# A minibinder against ribosomal protein uL18

The surface covered in this study was a patch of helices and loops, with a mix of charged, polar and nonpolar side chains, on large ribosomal subunit protein uL18 from a Candidatus Woesearchaeota archaeon. The binder was a 63-residue miniprotein with three helices.

Target sequence: MKSYKKKTVAFRRKREGKTNYHKKLKTLSGRKIRLVVRPSLKGLTIQLISFQSGGDKVIYGIDVSALKKLGWKGNGGNVSAAYLLGYLLGKKIVKKVPEAILDTGIFSLTKGNRIYACLKGVLDAGLNVPHSIEILPPEDRLSGKHIEEYANKLKTEDAQKFEKVFALYIKGGLDPAHFSKHFKEIKEKIAKL

Starting binder sequence: QSLSKEELERLTLIYLAINDDNFELSEEEEEELEKMLQEEFGKMSEKDREEFTKEVMREWNSR

The predicted pose of the binder on its target:
């Protein structure tokens, strides 16, 4: 299991803002925990980061390898994996960190489907994260019914394309035509933690 | 600042390709499309990026 960058890219936040002093005193936003979601080509990393005078501190971090340890056989970079990882993180940390602010950054928004799926998982675990409700994916999308439907379509219409598109699923022992069942099984495992 | 209709349509297709779980991209293709999208997002205000993302995600979620 690869740990998160132990120090993260932590560096001191030198906001000495004599000009910003009153803003920091008026709000707790400078002290709020940030939920940082970093999609990658094959997976997802989530970090809870505390802003501190000595530099940002990673309170907790997790990546898709934690889902593999629970038996996740799906792709680590899809919407379902993002949801499950957010749910898993939330279940592990909600008693210590009950609320956070989502930090997507400019470049993270290019993969918004995974970011907002992850947010939904964190919310379902009980963390309070301000958001717009209309941007959250519906349950059918989170459970991967779109993957399941496409797999069933290809099985009947183009078996060679089916094998090409879903090769990694089949190699991993997951029939993509029953993807949502597997999603629910892993979700239930996380719910019991 | 404002994108032409054609430019907006192209940007939407790039976003959907990156974000579609059923659309298979090679690592090289995904990196190139991501770079293109990041460059266009960099030209937009934060408000315009948020509005664009909301509209495309609404469409993606409803299909």
């Amino acid at each position: 299991m690869k740990s998160y960058k132990k120090k993260t890219v932590a560096f001191r936040r030198k906001r000495e803002g004599k000009t910003n002093y009153h803003k920091k005193l008026k709000t707790l936003s400078g002290r709020k925990i940030r939920l940082v979601v970093r999609p990658s080509l094959k997976g997802l990393t989530i970090q809870l980061i505390s802003f501190q005078s000595g530099g940002d501190k990673v309170i907790y971090g997790i990546d898709v390898s934690a889902l593999k340890k629970l038996g996740w056989k799906g792709n680590g970079g899809n919407v379902s994996a993002a949801y499950l990882l957010g749910y898993l993180l939330g279940k592990k940390i909600v008693k210590k960190v009950p609320e956070a602010i989502l930090d997507t950054g400019i470049f993270s928004l290019t993969k918004g489907n995974r970011i907002y799926a992850c947010l939904k998982g964190v919310l379902d675990a009980g963390l309070n994260v301000p958001h717009s409700i209309e941007i959250l994916p519906p349950e059918d999308r989170l459970s991967g019914k779109h993957i399941e439907e496409y797999a069933n379509k290809l099985k009947t219409e183009d078996a060679q394309k089916f094998e090409k598109v879903f090769a990694l699923y089949i190699k991993g022992g997951l029939d993509p035509a029953h993807f949502s069942k597997h999603f629910k099984e892993i979700k239930e495992k996380i719910a019991k933690l | 600042q404002s994108l032409s209709k054609e430019e907006l349509e192209r940007l939407t297709l790039i976003y959907l390709a990156i974000n579609d779980d059923n659309f298979e991209l090679s690592e090289e293709e995904e990196e190139e499309l991501e770079k293109m999208l990041q460059e266009e997002f960099g030209k937009m205000s934060e408000k315009d990026r948020e509005e664009f993302t909301k509209e495309v995600m609404r469409e993606w979620n409803s299909r």

The effects of mutations were inferred from a model's assessment of the interface, so structures and outcomes alike were computed, not measured. Each mutant was made from the best design so far, called the parent sequence, and compared with it. All mutations were in the binder.

## The binder's helices and first connecting loop

Under E31R in helix 2 and T53R in helix 3, the predicted affinity moved downward. Both mutations added positive charge, but neither the starting binder nor this mutant could be placed reliably on the target, so contacts could not explain the drop.

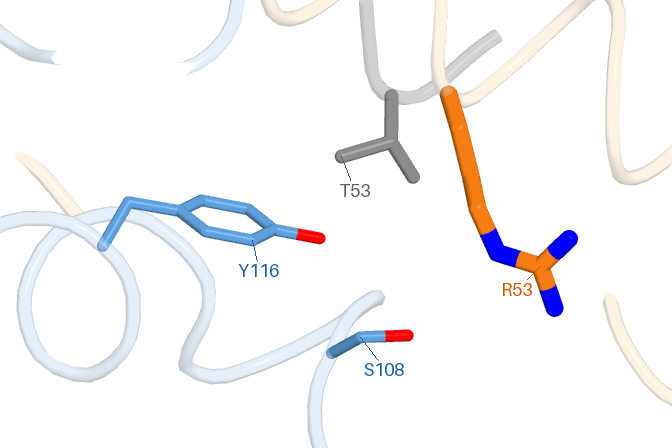
T53R is shown with target Ser108 and Tyr116, with the old side chain gray, the new one orange and target residues blue, as in all close-ups. Here and below, any dashes link polar atoms that lie close in one sampled model; the description keeps to bonds found in a majority of the models.

According to the prediction, the mutant pairing E31R with W60N in helix 3 bound worse than the parent sequence. A bulky aromatic side chain became a small amide at position 60, and the binding mode remained uncertain.

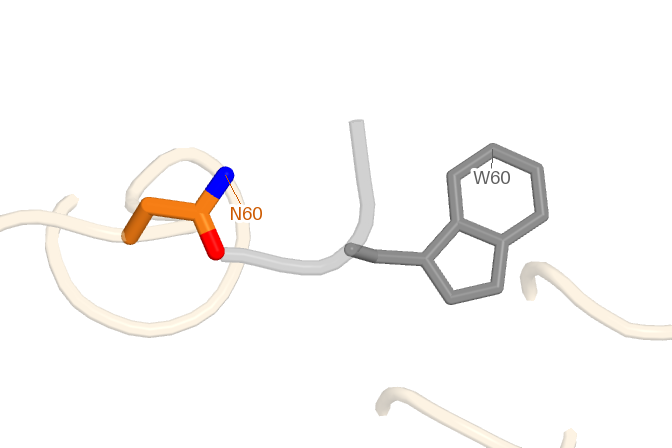
W60N is shown with the old binder laid onto the new pose and no target residue near enough to draw.

Q38D in helix 2 with K54E in helix 3 was expected to come out behind the parent sequence. The pair made the binder more acidic, and aspartate generally suits helices poorly, but there was no dependable complex in which to examine either effect.

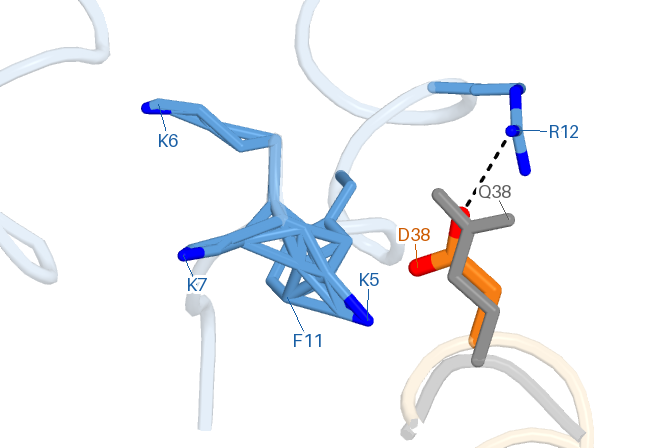
Q38D is shown with target Lys5, Lys6, Lys7, Phe11 and Arg12, with the old binder laid onto the new pose.

In the computational screen, N19T in helix 1 with E24Y in the following loop was predicted to weaken binding. An amide became a shorter, branched side chain and an acid became an aromatic ring, again without a well-defined placement.

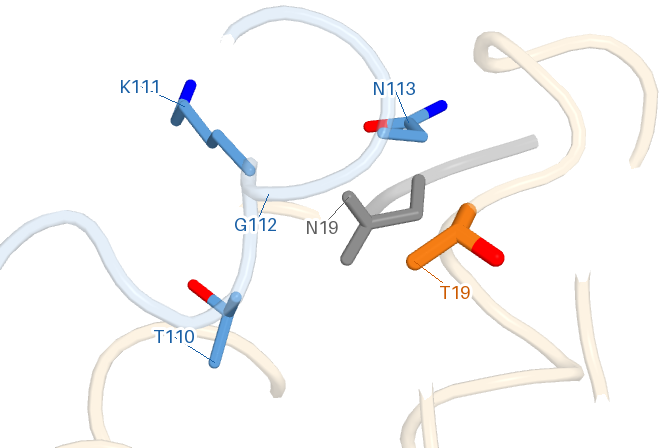
N19T is shown with target Thr110, Lys111, Gly112 and Asn113.

With D21F in the loop and R58Q in helix 3, the modelled affinity fell. Both mutations removed a charge, but the docking was too uncertain to suggest a cause. The starting design remained the parent sequence.

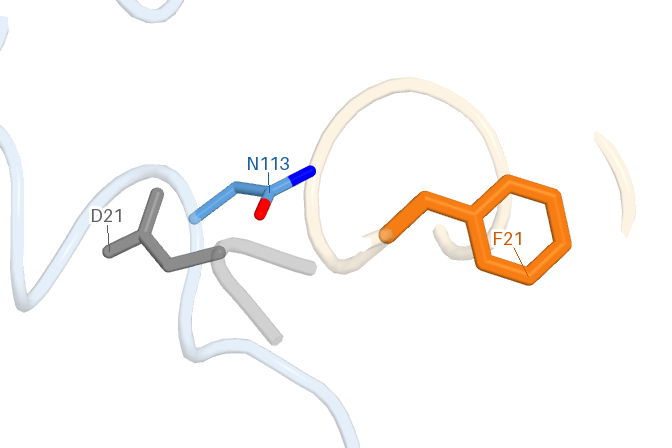
D21F is shown with target Asn113, with the old binder laid onto the new pose.

The mutant combining F23P in the loop, F41I in helix 2, and T53R and W60N in helix 3 was predicted to bind far better than the parent sequence. All four mutations were carried forward, and the complex was now well defined. Binder Pro23 nestled against target Ile147, Tyr150 and Phe166, binder Ile41 and Arg53 both lay against target Leu109, and binder Asn60 hydrogen-bonded to target Asn113.

Proline stiffens a loop and fits well against aromatic rings, while isoleucine and the hydrocarbon stem of arginine can both cover a leucine. Any of these effects might have contributed, and none was isolated. T53R and W60N had each appeared earlier beside E31R, so a poor result for a pair had not ruled out its members.

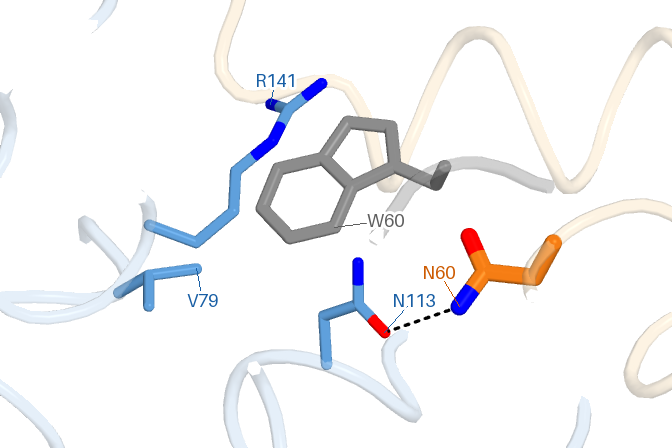
W60N is shown with target Val79, Asn113 and Arg141.

## Around target Lys111 and Asn113

I18L in helix 1 with E31R was expected to fall far behind the parent sequence. Binder Ile18 had rested against target Lys111 and made a backbone hydrogen bond to target Arg114, while binder Glu31 had lain against target Leu41. The mutant had no reliable placement, and this result alone could not separate the two mutations.

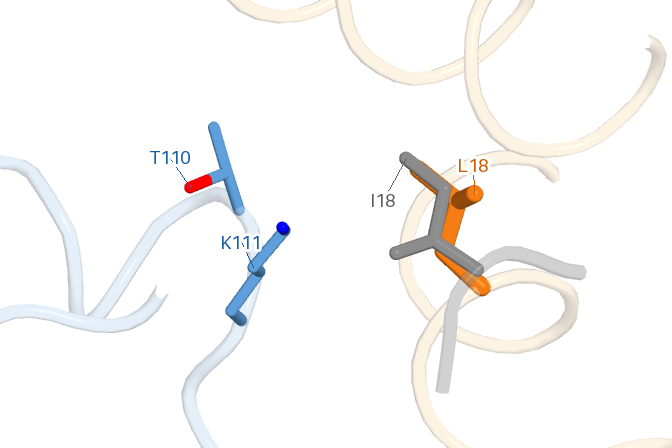
I18L is shown with target Thr110 and Lys111.

In the screen, I18L with E59R in helix 3 was predicted to leave binding about unchanged, and the parent sequence was kept. Binder Leu18 lost the packing against target Lys111 but retained the backbone bond to Arg114. Binder position 59 made no lasting contact in either form.

Leucine therefore seemed tolerable at position 18, making E31R the likelier cause of the previous loss. An arginine there may have been repelled by this basic region of the target.

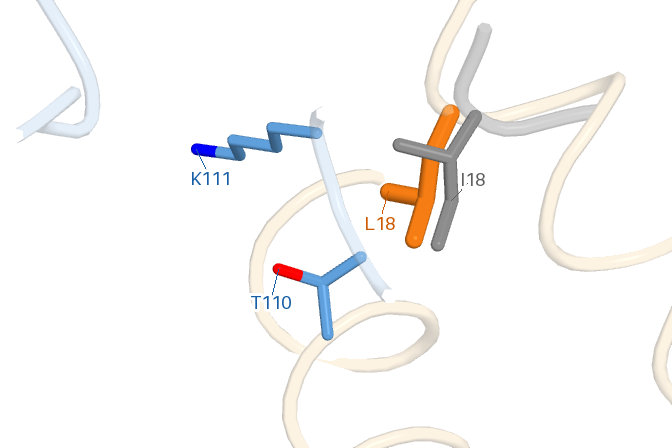
I18L is shown beside target Thr110 and Lys111.

Under M57W and N60K, both in helix 3, the predicted affinity dropped sharply. Binder Met57 had packed against target Glu134 and Ile135, and binder Asn60 had bonded to target Asn113. The mutant's position was unresolved. Tryptophan may have been too bulky, or lysine a poor substitute for the short, neutral amide.

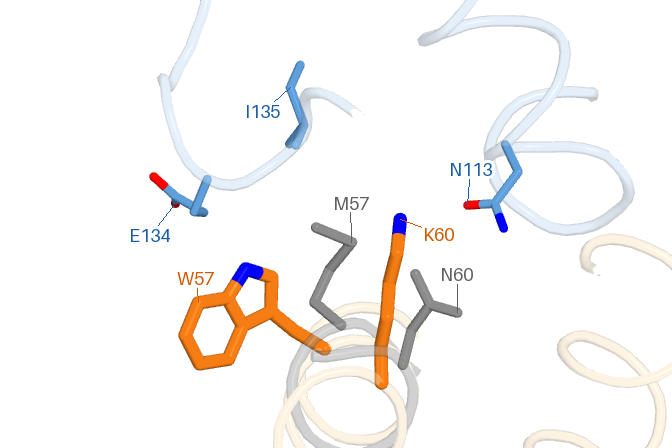
M57W and N60K are shown with target Asn113, Glu134 and Ile135, with the mutant laid onto the earlier design's pose.

According to the prediction, the mutant carrying I18L and D20E in helix 1, plus the reversions I41F and N60W, bound far worse than the parent sequence. Binder Asp20 had held target Arg141 through a salt bridge and a backbone hydrogen bond. Glutamate kept the charge but lengthened its reach, while the reversions restored large rings at the positions that had met target Leu109 and Asn113. Any of these could have disturbed the fit, and no clear binding mode survived.

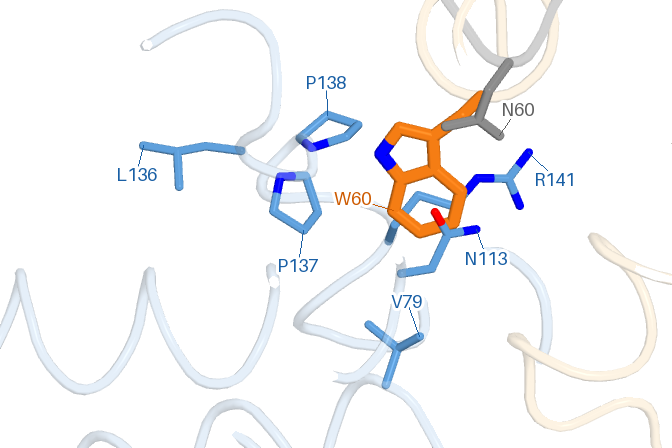
N60W is shown with target Val79, Asn113, Leu136, Pro137, Pro138 and Arg141.

## Near target Ile135 and Thr110

E40G in helix 2 with M57I in helix 3 was expected to come out ahead, and this mutant became the parent sequence. Binder position 40 had no persistent target contact before or after, and Ile57 only grazed target Glu134 and Ile135, where methionine had packed. These contacts did not explain the gain.

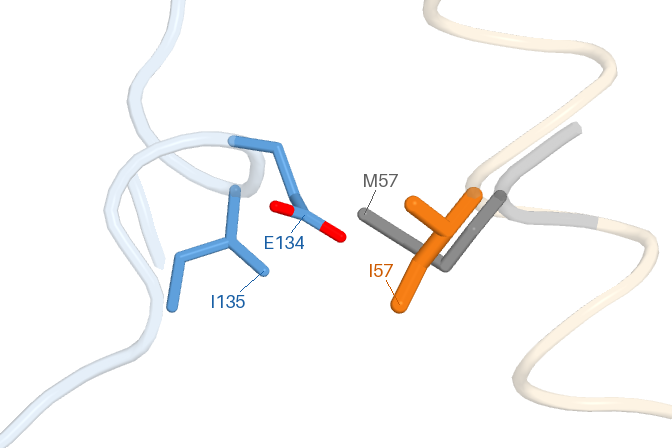
M57I is shown with target Glu134 and Ile135.

In the screen, I18L with Q38E in helix 2 was predicted to weaken binding greatly. Binder Ile18 had kept its backbone bond to target Arg114, and binder Gln38 had only brushed target Thr110. The mutant could not be placed with confidence. The earlier tolerance of I18L cast suspicion on the new charge at position 38, although the parent sequence had since changed and so light a contact explained little.

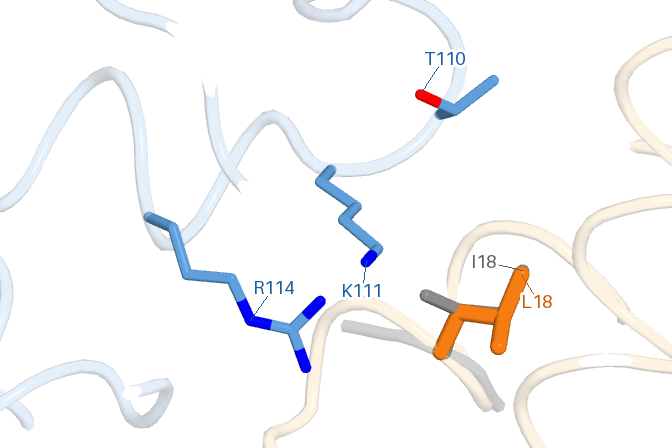
I18L is shown with target Thr110, Lys111 and Arg114, with the mutant laid onto the earlier design's pose.

## The binder's acidic face

With D21S in the loop and E34F in helix 2, the computed affinity fell steeply. Binder Asp21 had sat against target Asn78, Val79 and His146, with backbone and side-chain hydrogen bonds to the histidine. Binder Glu34 had packed against target Lys111 and formed a salt bridge with it. Neither serine nor phenylalanine supplies a negative charge, which may be why the mutant found no settled position.

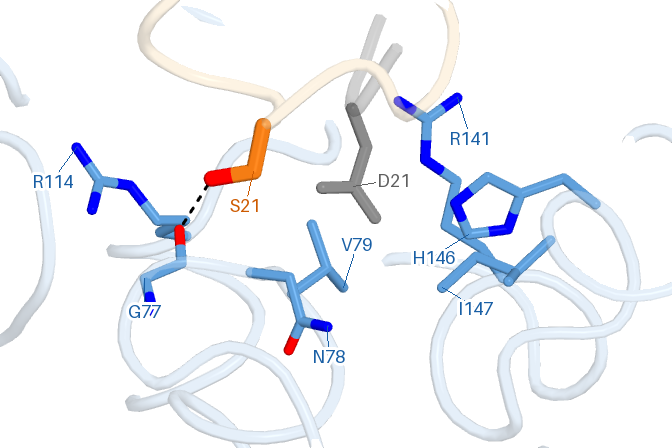
D21S is shown with target Gly77, Asn78, Val79, Arg114, Arg141, His146 and Ile147.

The mutant with E30Y and I41V, both in helix 2, was predicted to bind far worse than the parent sequence. Binder Glu30 had lain against target Leu41 and formed salt bridges to target Lys111 and Arg114, while binder Ile41 had covered target Leu109. The new docking was uncertain. Tyrosine could not replace the ion pairs and valine offered less nonpolar surface, so either might have contributed.

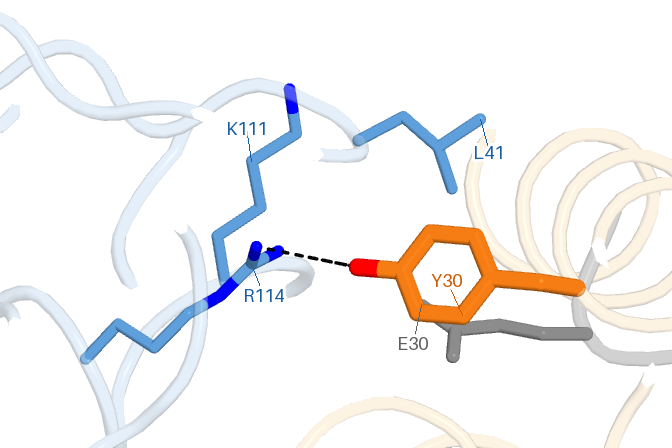
E30Y is shown with target Leu41, Lys111 and Arg114.

## The periphery and the patches at target Leu109 and Tyr150

L13K in helix 1 with E51K in helix 3 was expected to finish ahead of the parent sequence, and both mutations were carried forward. Neither position consistently touched the target before or after. The lysines might have influenced the binder's own fold or its long-range electrostatics, but the contacts offered no explanation.

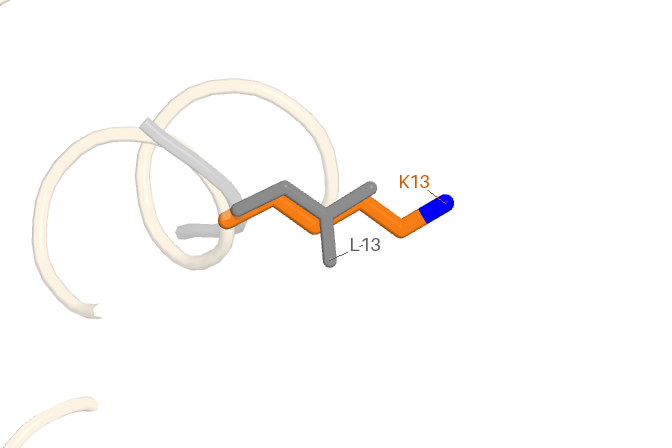
L13K is shown with no target residue near enough to draw.

In the screen, I18L with I41Q was predicted to weaken binding severely. Binder Ile18 had still bonded through the backbone to target Arg114, and binder Ile41 had by now reached both target Ile106 and Leu109. The mutant lacked a clear placement. A polar amide probably suited that nonpolar patch poorly, although glutamine, like phenylalanine and valine, was never tried alone at position 41.

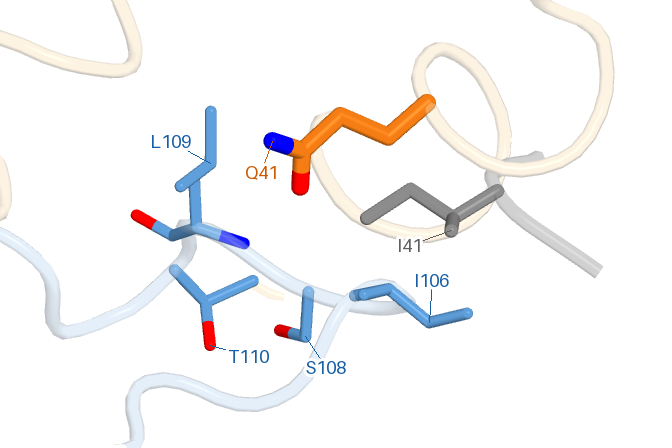
I41Q is shown with target Ile106, Ser108, Leu109 and Thr110.

Under I18R in helix 1 and E24L in the loop, the predicted affinity moved far downward. Where binder Ile18 had made its backbone bond, Arg18 put positive charge close to target Lys111 and Arg114, and binder Glu30 lost its salt bridges to both. Binder Leu24 still packed against target Tyr150 and Val165 and also reached Leu154, but it gave up glutamate's hydrogen bond to Tyr150 and salt bridge to target Lys161. The added packing apparently could not offset the repulsion and lost polar contacts.

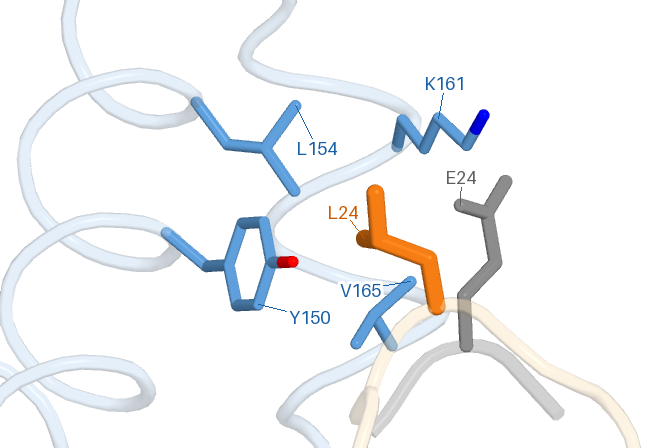
E24L is shown with target Tyr150, Leu154, Lys161 and Val165.

## The interface as a whole

The best design carried L13K, F23P, E40G, F41I, E51K, T53R, M57I and W60N. Its interface was modelled with confidence, and it was predicted to bind far better than the starting design.

Final binder sequence: QSLSKEELERLTKIYLAINDDNPELSEEEEEELEKMLQEGIGKMSEKDREKFRKEVIRENNSR

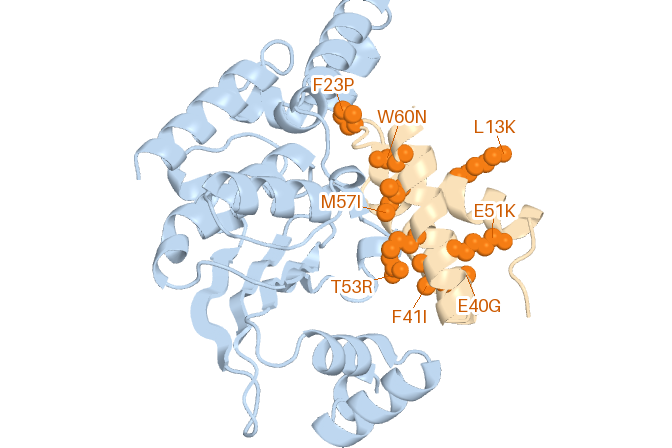
The whole final complex is shown with the target pale blue, the binder pale orange and the side chains that differ from the start as orange spheres.

The predictions favored acidic binder residues opposite the target's basic and polar groups: Asp20 at Arg141, Asp21 at His146, Glu24 at Lys161 and Tyr150, Glu30 at Lys111 and Arg114, and Glu34 at Lys111. Small amides supplied further hydrogen bonds, from binder Asn19 to the target backbone at Thr110, Gly112 and Asn113, and from binder Asn60 to target Asn113.

For packing, they favored binder Pro23 against target Ile147, Tyr150 and Phe166, and binder Ile41 against target Ile106 and Leu109. Binder Tyr15, Arg49, Phe52 and Arg53 also surrounded that leucine, and binder Ile57 met target Ile135.

Because the mutations came in groups, each preference remained an inference. The predictions argued against arginine at binder positions 18 and 31, an acid at 38, tryptophan at 57, and replacing Ile41, Asn60 or the interface acids. Added lysines were accepted away from the contact surface, while opposite target Lys111 and Arg114 the predictions favored keeping the binder acidic.